The starting design is an 81-residue minibinder that rests two helices against a nucleotidyltransferase family protein from Rhizobiaceae. All structures and binding outcomes described here come from computation, not measurement.

Target sequence: MGAPDDRAGDDNHRLEEALNRLADLMSACRDPWCVFGGTAMRLHGYRMPTPIADIDVLISIADAERLVRRHGFPNVAGTGTERFRSQILLRPDLGKIPVEIMAGFDALSEGAWHRVAIKERQEVSYRTAKTFIASRDDLLAVFRLCGRPKDLERMALLAS

Starting design: SARQIASFRLMYDAAIRHNPGHPRIVRLARLARRALDAGDRRAHRRLFRQLSRALRESARAQGEEDDDPHSGEERRLRRQQ

A model of the two together, with the target as the first chain:
């Protein structure tokens, strides 16, 4: 039962805490939302080559605007990067793991901006926490669109 | 399975499309796709492993260059103290 690596136990607690606080925050959402990216891969049960660095969340623009109005979160989207942009990007303090909540999230592919969309999500439990994660098929589509080496590594995990 | 084959093809095509600055990744992806299409399971498995290693190495390097915003904000806050 005891963990041979206390850092692994601390990481599990940090993820659990962040997911619980995320669920509380997102309880006010009216539209579907989900975790995607590397954390969703881990929550599907894949063994990830690197520790979870952050929690990426996709929500509707309307719900992001509600969260801004209700909580006073600053929109930190700015102009984005060369590869990614969002209409709204929120970074609420939900514990030790950074959480990034994106609405109107676009990825650059073949010279054009493509809106990232999730067609299906599924509910999952992680320890005491419950959350929504993007389906495997939607994760594959997003990683294919984004195409960074780490996204391709995640596609390799999904294919195996 | 047919689903796994389709997923591998999508990955190799994406690797080629998105990594023109990484000639080793592009070459391995093309070779792996060719082996997959030819039904050469041993060559495909070998090339897939080589590509996976190259992607892992590139992802590590990119993580260092594209450092997460959390680390940057933490460093900035520490300097203010």
């Amino acid at each position: 039962m005891g963990a041979p690596d206390d850092r692994a136990g601390d990481d599990n607690h940090r993820l659990e805490e962040a997911l619980n606080r995320l669920a509380d925050l997102m309880s006010a959402c009216r539209d579907p939302w989900c975790v995607f990216g590397g954390t969703a891969m881990r929550l599907h049960g894949y063994r990830m080559p690197t520790p979870i660095a952050d929690i990426d969340v996709l929500i509707s623009i309307a719900d992001a605007e509600r969260l801004v109005r209700r909580h006073g979160f600053p929109n930190v989207a700015g102009t984005g990067t060369e590869r990614f942009r969002s209409q709204i990007l929120l970074r609420p303090d939900l514990g030790k793991i950074p959480v990034e909540i994106m609405a109107g999230f676009d990825a650059l592919s073949e010279g054009a901006w493509h809106r990232v969309a999730i067609k299906e999500r599924q509910e999952v439990s992680y320890r005491t926490a419950k959350t929504f994660i993007a389906s495997r098929d939607d994760l594959l589509a997003v990683f294919r669109l984004c195409g960074r080496p780490k996204d391709l590594e995640r596609m390799a995990l999904l294919a195996s | 399975s047919a689903r796994q084959i389709a997923s591998f093809r999508l990955m190799y095509d994406a690797a080629i499309r998105h990594n023109p600055g990484h000639p080793r990744i592009v070459r391995l992806a093309r070779l792996a796709r060719r082996a997959l299409d030819a039904g050469d399971r041993r060559a495909h498995r070998r090339l897939f492993r080589q590509l996976s290693r190259a992607l892992r190495e590139s992802a590590r390097a990119q993580g260092e260059e594209d450092d997460d915003p959390h680390s940057g904000e933490e460093r900035r806050l520490r300097r203010q103290q």

On the binder's first helix, Ser7, Phe8, Leu10, Met11 and Ala15 cover a helical patch of the target formed by Arg144, Leu152, Met155, Ala156 and Ala159. Binder Arg17 pairs with target Glu110, and binder His18 hydrogen-bonds to the backbone of target Arg144. From the third helix, Phe48 meets target Ala156, Arg56 forms a salt bridge with target Glu153, and Leu55, Ser58, Ala59 and Gln62 gather around target Pro149. A loop and a fourth helix follow.

What does S7E, in the binder's first helix, do to binding?

Result: S7E is predicted to boost binding, and this variant becomes the current lead. Serine rests against target Ala159 alone. Glutamate keeps that contact, reaches target Leu140 and forms a salt bridge with target Arg136. Elsewhere, binder Gln4 gains a hydrogen bond to the backbone of target Ala159, and binder Met11 meets target Leu152. The new charge pair and packing plausibly outweigh two new like-charge approaches, binder Glu7 to target Asp137 and binder Arg3 to target Arg136.

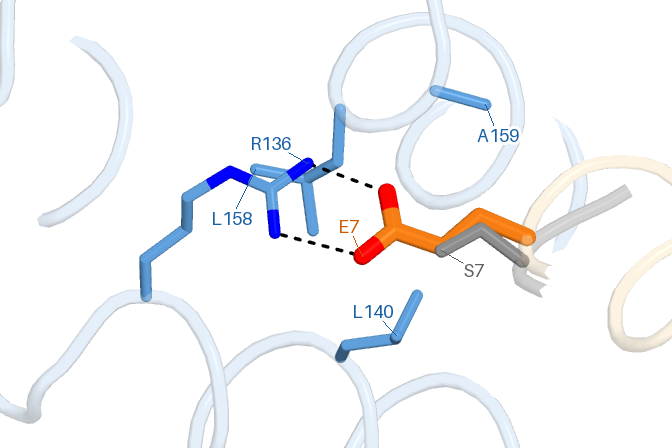
The S7E site, with the old side chain in gray, the new one in orange, and target Arg136, Leu140, Leu158 and Ala159 in blue. These views use one predicted model apiece and draw its polar contacts as dashes; the text follows the consensus of the predictions, so the two can differ.

With Glu7 in place, how does the loop change D67G fare?

Result: Predicted binding is about the same, so the lead keeps Asp67. The aspartate forms a salt bridge with target Arg154 but also lies near the negative target Asp54, whereas glycine only grazes the surface. Removing an attraction and a repulsion together may leave the balance where it was.

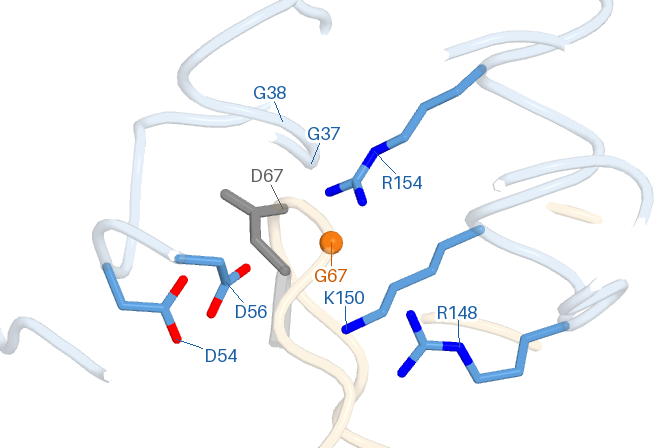
D67G among target Asp54, Asp56, Arg148, Lys150 and Arg154.

What happens when A14E places an acid on the first helix?

Result: The change is computed to be neutral and is not kept. Alanine makes little contact, while glutamate lies against target Arg144 and Met155 and forms a salt bridge with the arginine. However, binder His18 loses a hydrogen bond to the backbone of target Leu145. That loss, or the cost of stripping water from a charged group, may offset the new pairing.

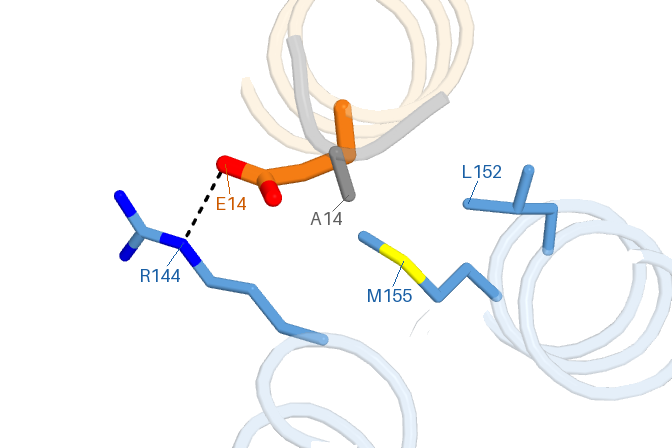
A14E beside target Arg144, Leu152 and Met155.

How does R75I, in the fourth helix, compare with the current lead?

Result: There is no clear predicted gain or loss, and Arg75 stays. Neither arginine nor isoleucine holds a lasting contact with the target, which probably explains why trading a charge for a branched hydrocarbon matters so little.

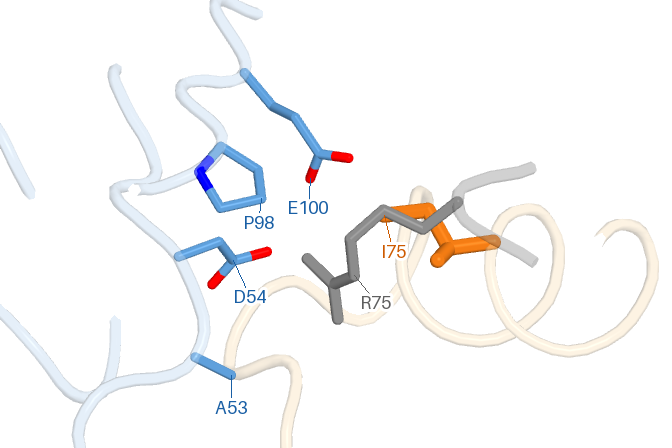
R75I, shown with target Ala53, Asp54, Pro98 and Glu100.

What comes of enlarging a ring in the loop with H70W?

Result: This variant is an equivalent predicted binder and is set aside. Histidine touches target Arg85 and Leu89 and hydrogen-bonds to Ser86. Tryptophan instead lies against target Leu89, Glu100 and Met102, with a backbone hydrogen bond to Arg91, while binder Asp68 loses its packing against target Glu100. One set of contacts seems to replace another of similar worth.

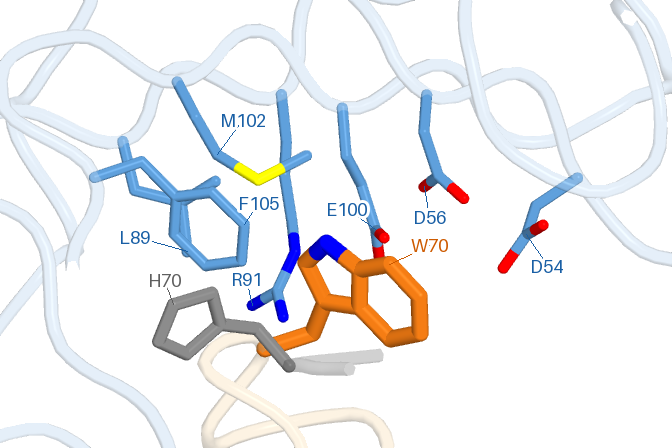
H70W with target Leu89, Arg91, Glu100, Met102 and Phe105.

What is the effect of S71Y, at the start of the fourth helix?

Result: Computed binding holds level, and the lead is unchanged. Serine has no stable partner on the target, and tyrosine merely brushes target Thr81 and Arg91. The ring apparently buries too little surface to count.

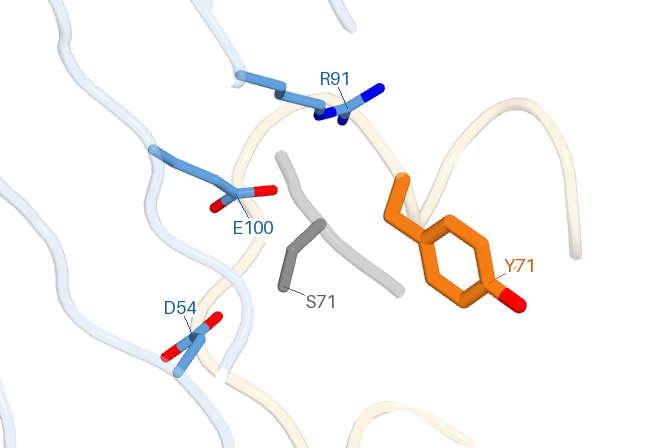
S71Y in a view that includes target Asp54, Arg91 and Glu100.

Farther along that helix, what does R78Y do?

Result: It leaves predicted binding much as it is, so Arg78 remains. Arginine has no persistent target contact, whereas tyrosine settles against target Pro98. Aromatic rings often pair well with proline, but this one contact, away from the main helical patch, appears to add little.

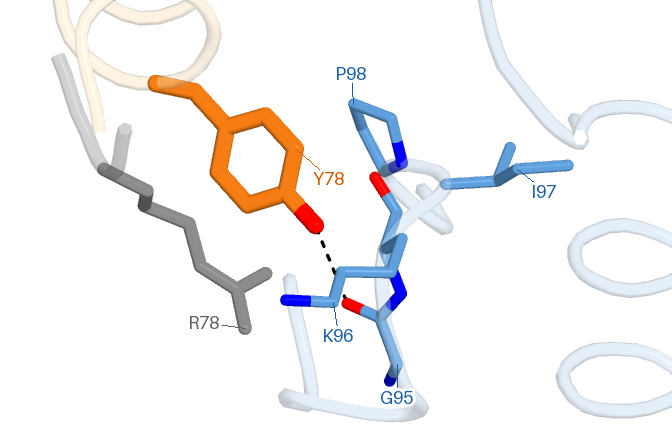
R78Y with target Gly95, Lys96, Ile97 and Pro98, the old binder superimposed on the new pose.

How does the design respond when D66Q removes a charge from the loop?

Result: The predicted effect is negligible, and the change is dropped. Binder Asp66 makes a backbone hydrogen bond with target Lys150, while glutamine only skims that residue and its surroundings. The hydrogen bond from binder Gln4 to target Ala159 also disappears, suggesting that neither bond is essential.

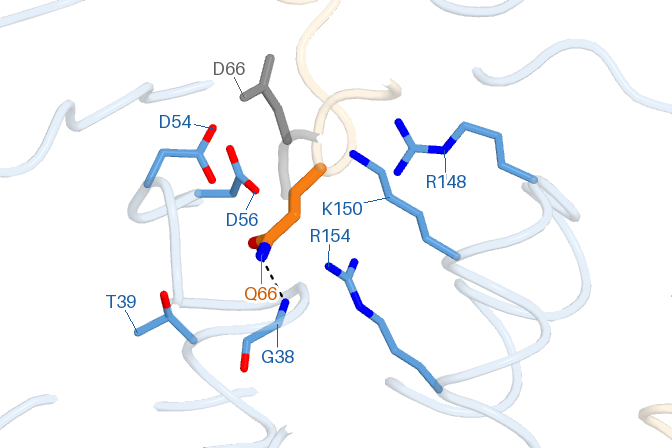
D66Q with target Asp54, Arg148, Lys150 and Arg154, the old binder overlaid on the new pose.

What follows from trimming away a hydroxyl with S71A?

Result: The variant ties with the current lead in predicted binding, and Ser71 is retained. Like serine, alanine finds no regular target contact. With tyrosine also neutral, this position appears tolerant of both small and large side chains.

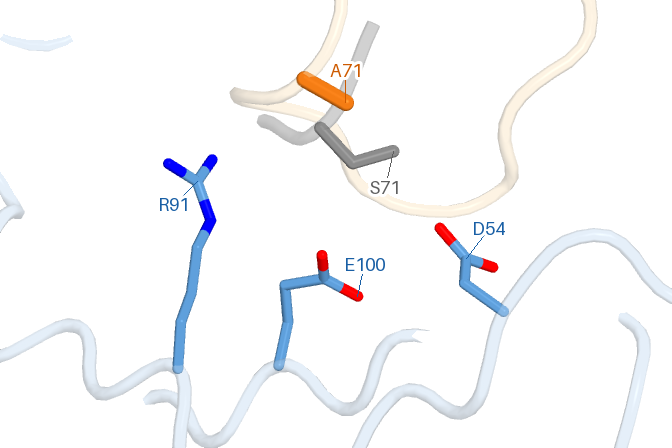
S71A, drawn with target Asp54, Arg91 and Glu100.

How does D68L, a hydrophobic replacement in the loop, turn out?

Result: It is computed to make no real difference and is not adopted. Aspartate presses against target Glu100 and also sits near the like charges of target Asp54 and Asp56. Leucine removes that repulsion but hardly reaches Glu100, and binder Pro69 loses contact with target Phe105. Charge relief and lost packing may cancel.

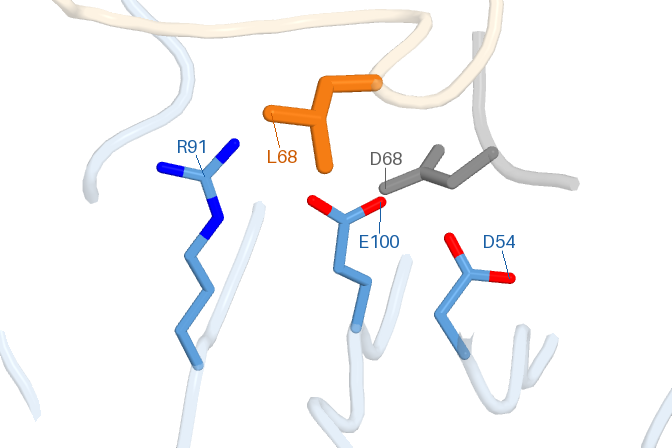
D68L with target Asp54, Arg91 and Glu100, the old binder placed onto the new pose.

What does S58L, on the third helix, do to binding?

Result: S58L brings a predicted gain and joins S7E in the current lead. Both serine and leucine contact target Pro149, so the partner is the same, but the larger nonpolar side chain probably covers the proline ring more fully. Binder Ser52 also gains a hydrogen bond to target Glu153, which may contribute, while binder Gln4 loses its bond to the backbone of target Ala159.

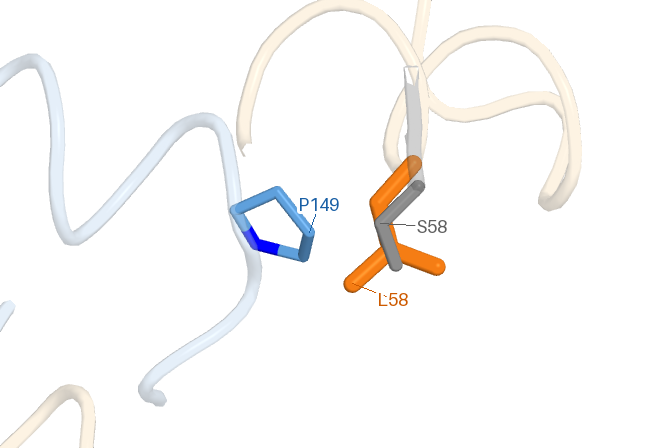
S58L next to target Pro149.

With Glu7 and Leu58 both present, how does A14G fare?

Result: Predicted binding scarcely moves, and Ala14 stays. Alanine lightly touches target Arg144, Leu152 and Met155, and glycine retains only a faint contact with Leu152. Binder Arg17 gains a salt bridge with target Glu110 as binder His18 loses its hydrogen bond to the backbone of target Leu145. Since glutamate is also neutral here, position 14 seems to carry little of the interface.

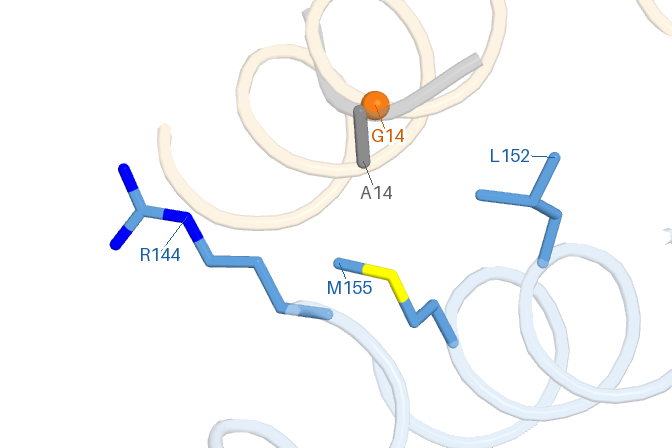
A14G alongside target Arg144, Leu152 and Met155.

What does D67G do in the lead that contains Leu58?

Result: Again the change is computed to be neutral, and it is left out. In this lead, binder Asp67 pairs with target Lys150 instead of Arg154. Glycine gives up that salt bridge, while binder His70 picks up a contact with target Phe84. A bridge that switches partners and can be removed in either setting is probably a minor contributor.

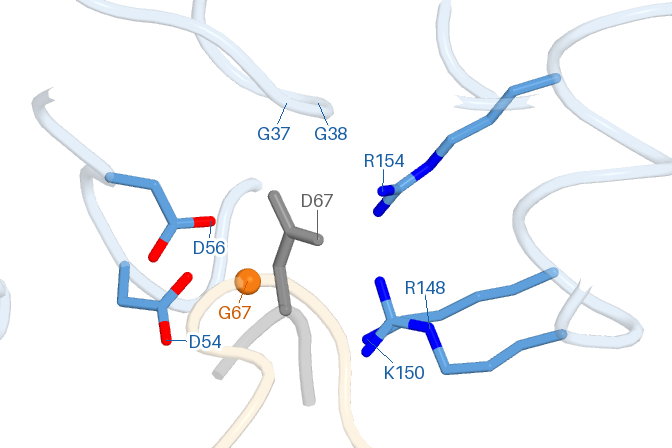
D67G, shown with target Asp54, Asp56, Arg148, Lys150 and Arg154.

What happens when H70Q replaces the loop histidine with an amide side chain?

Result: The variant is a comparable predicted binder, so His70 is kept. Histidine rests on target Arg85 and Leu89, whereas glutamine makes only glancing contacts, including with target Thr81, Leu89 and Arg91. Together with H70W, this suggests that the interface does not depend on a particular fit here.

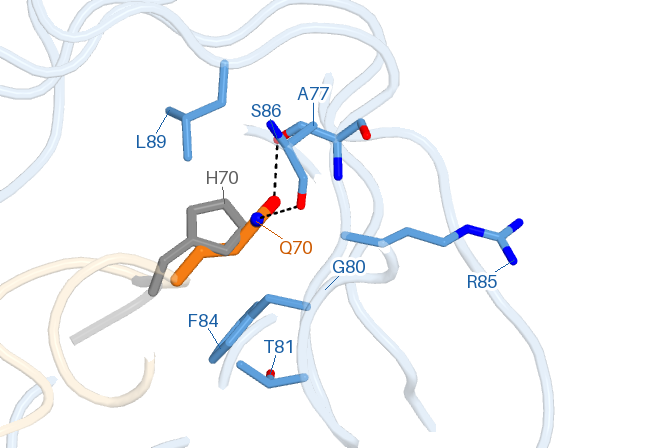
H70Q among target Thr81, Phe84, Arg85, Ser86 and Leu89.

How does A15E, on the first helix, compare with the current lead?

Result: This variant is a far poorer predicted binder, and the lead keeps Ala15. Both side chains make only slight contact with target Leu152, so the local contacts alone do not explain the loss. The binder shifts its pose, however, and its Glu7 leaves target Arg136 to pair with target Arg144. One reading is that a longer, charged side chain cannot be accommodated beside the nonpolar Leu152, forcing a less suitable arrangement.

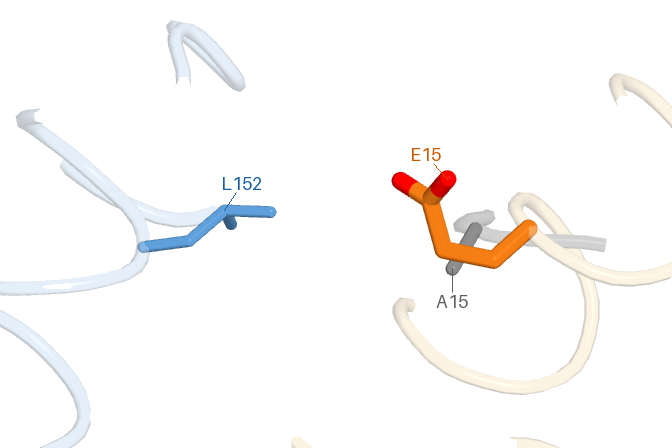
A15E near target Leu152, with the old binder superimposed on the new pose.

What comes of reversing a loop charge with D68R?

Result: Binding is predicted to stay about level, and Asp68 remains. In this lead, aspartate forms a salt bridge with target Arg91 while lying near the acidic target Asp54 and Glu100. Arginine bridges to Asp54 instead, keeps the backbone hydrogen bond to it, and lies against target Asp54, Pro98 and Glu100. This patch of mixed charge seems to offer a partner to either sign.

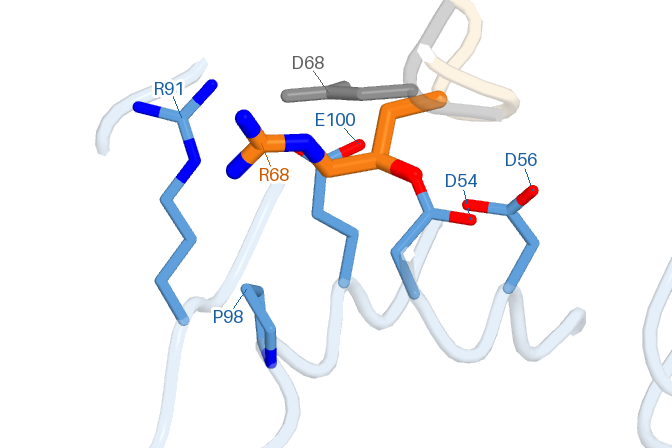
D68R with target Asp54, Asp56, Arg91, Pro98 and Glu100.

The best design overall carries S7E and S58L, which together give a large predicted gain over the start.

Its sequence: SARQIAEFRLMYDAAIRHNPGHPRIVRLARLARRALDAGDRRAHRRLFRQLSRALRELARAQGEEDDDPHSGEERRLRRQQ

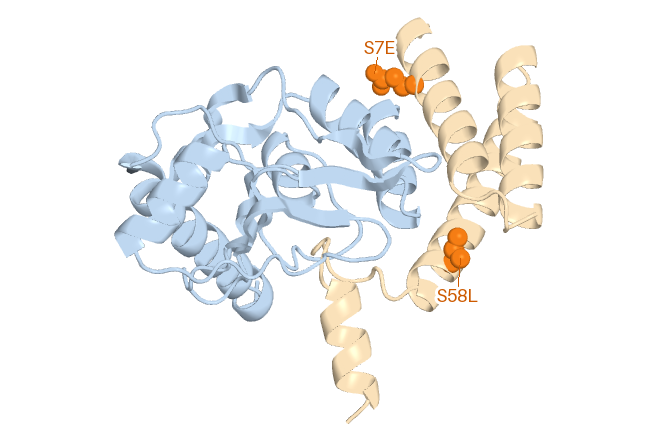
The whole final complex, with the target in pale blue, the binder in pale orange, and the changed side chains, Glu7 and Leu58, as orange spheres.

Against this target, the predictions favor a binder that covers the helical surface from Pro149 to Ala159 with nonpolar side chains and places complementary charges around it. The clearest preferences are for glutamate at binder position 7, which reaches target Arg136 while lying against Leu140 and Ala159, and for a sizeable hydrophobic residue, leucine, at position 58 over target Pro149. In the modelled complex, binder Phe8, Met11, Phe48, Leu55 and Ala59 supply further packing, His18 hydrogen-bonds to the target backbone, and Ser52 and Arg56 engage target Glu153. These positions are not varied, so their importance is inferred from structure alone.

The predictions also favor keeping the small alanine at binder position 15, beside target Leu152. Glutamate there is the change to avoid, although it is tolerated at neighboring position 14. The changes tried in the loop and fourth helix offer no predicted advantage, even when they add a contact or relieve a repulsion, so the fit of the first and third helices appears to matter most.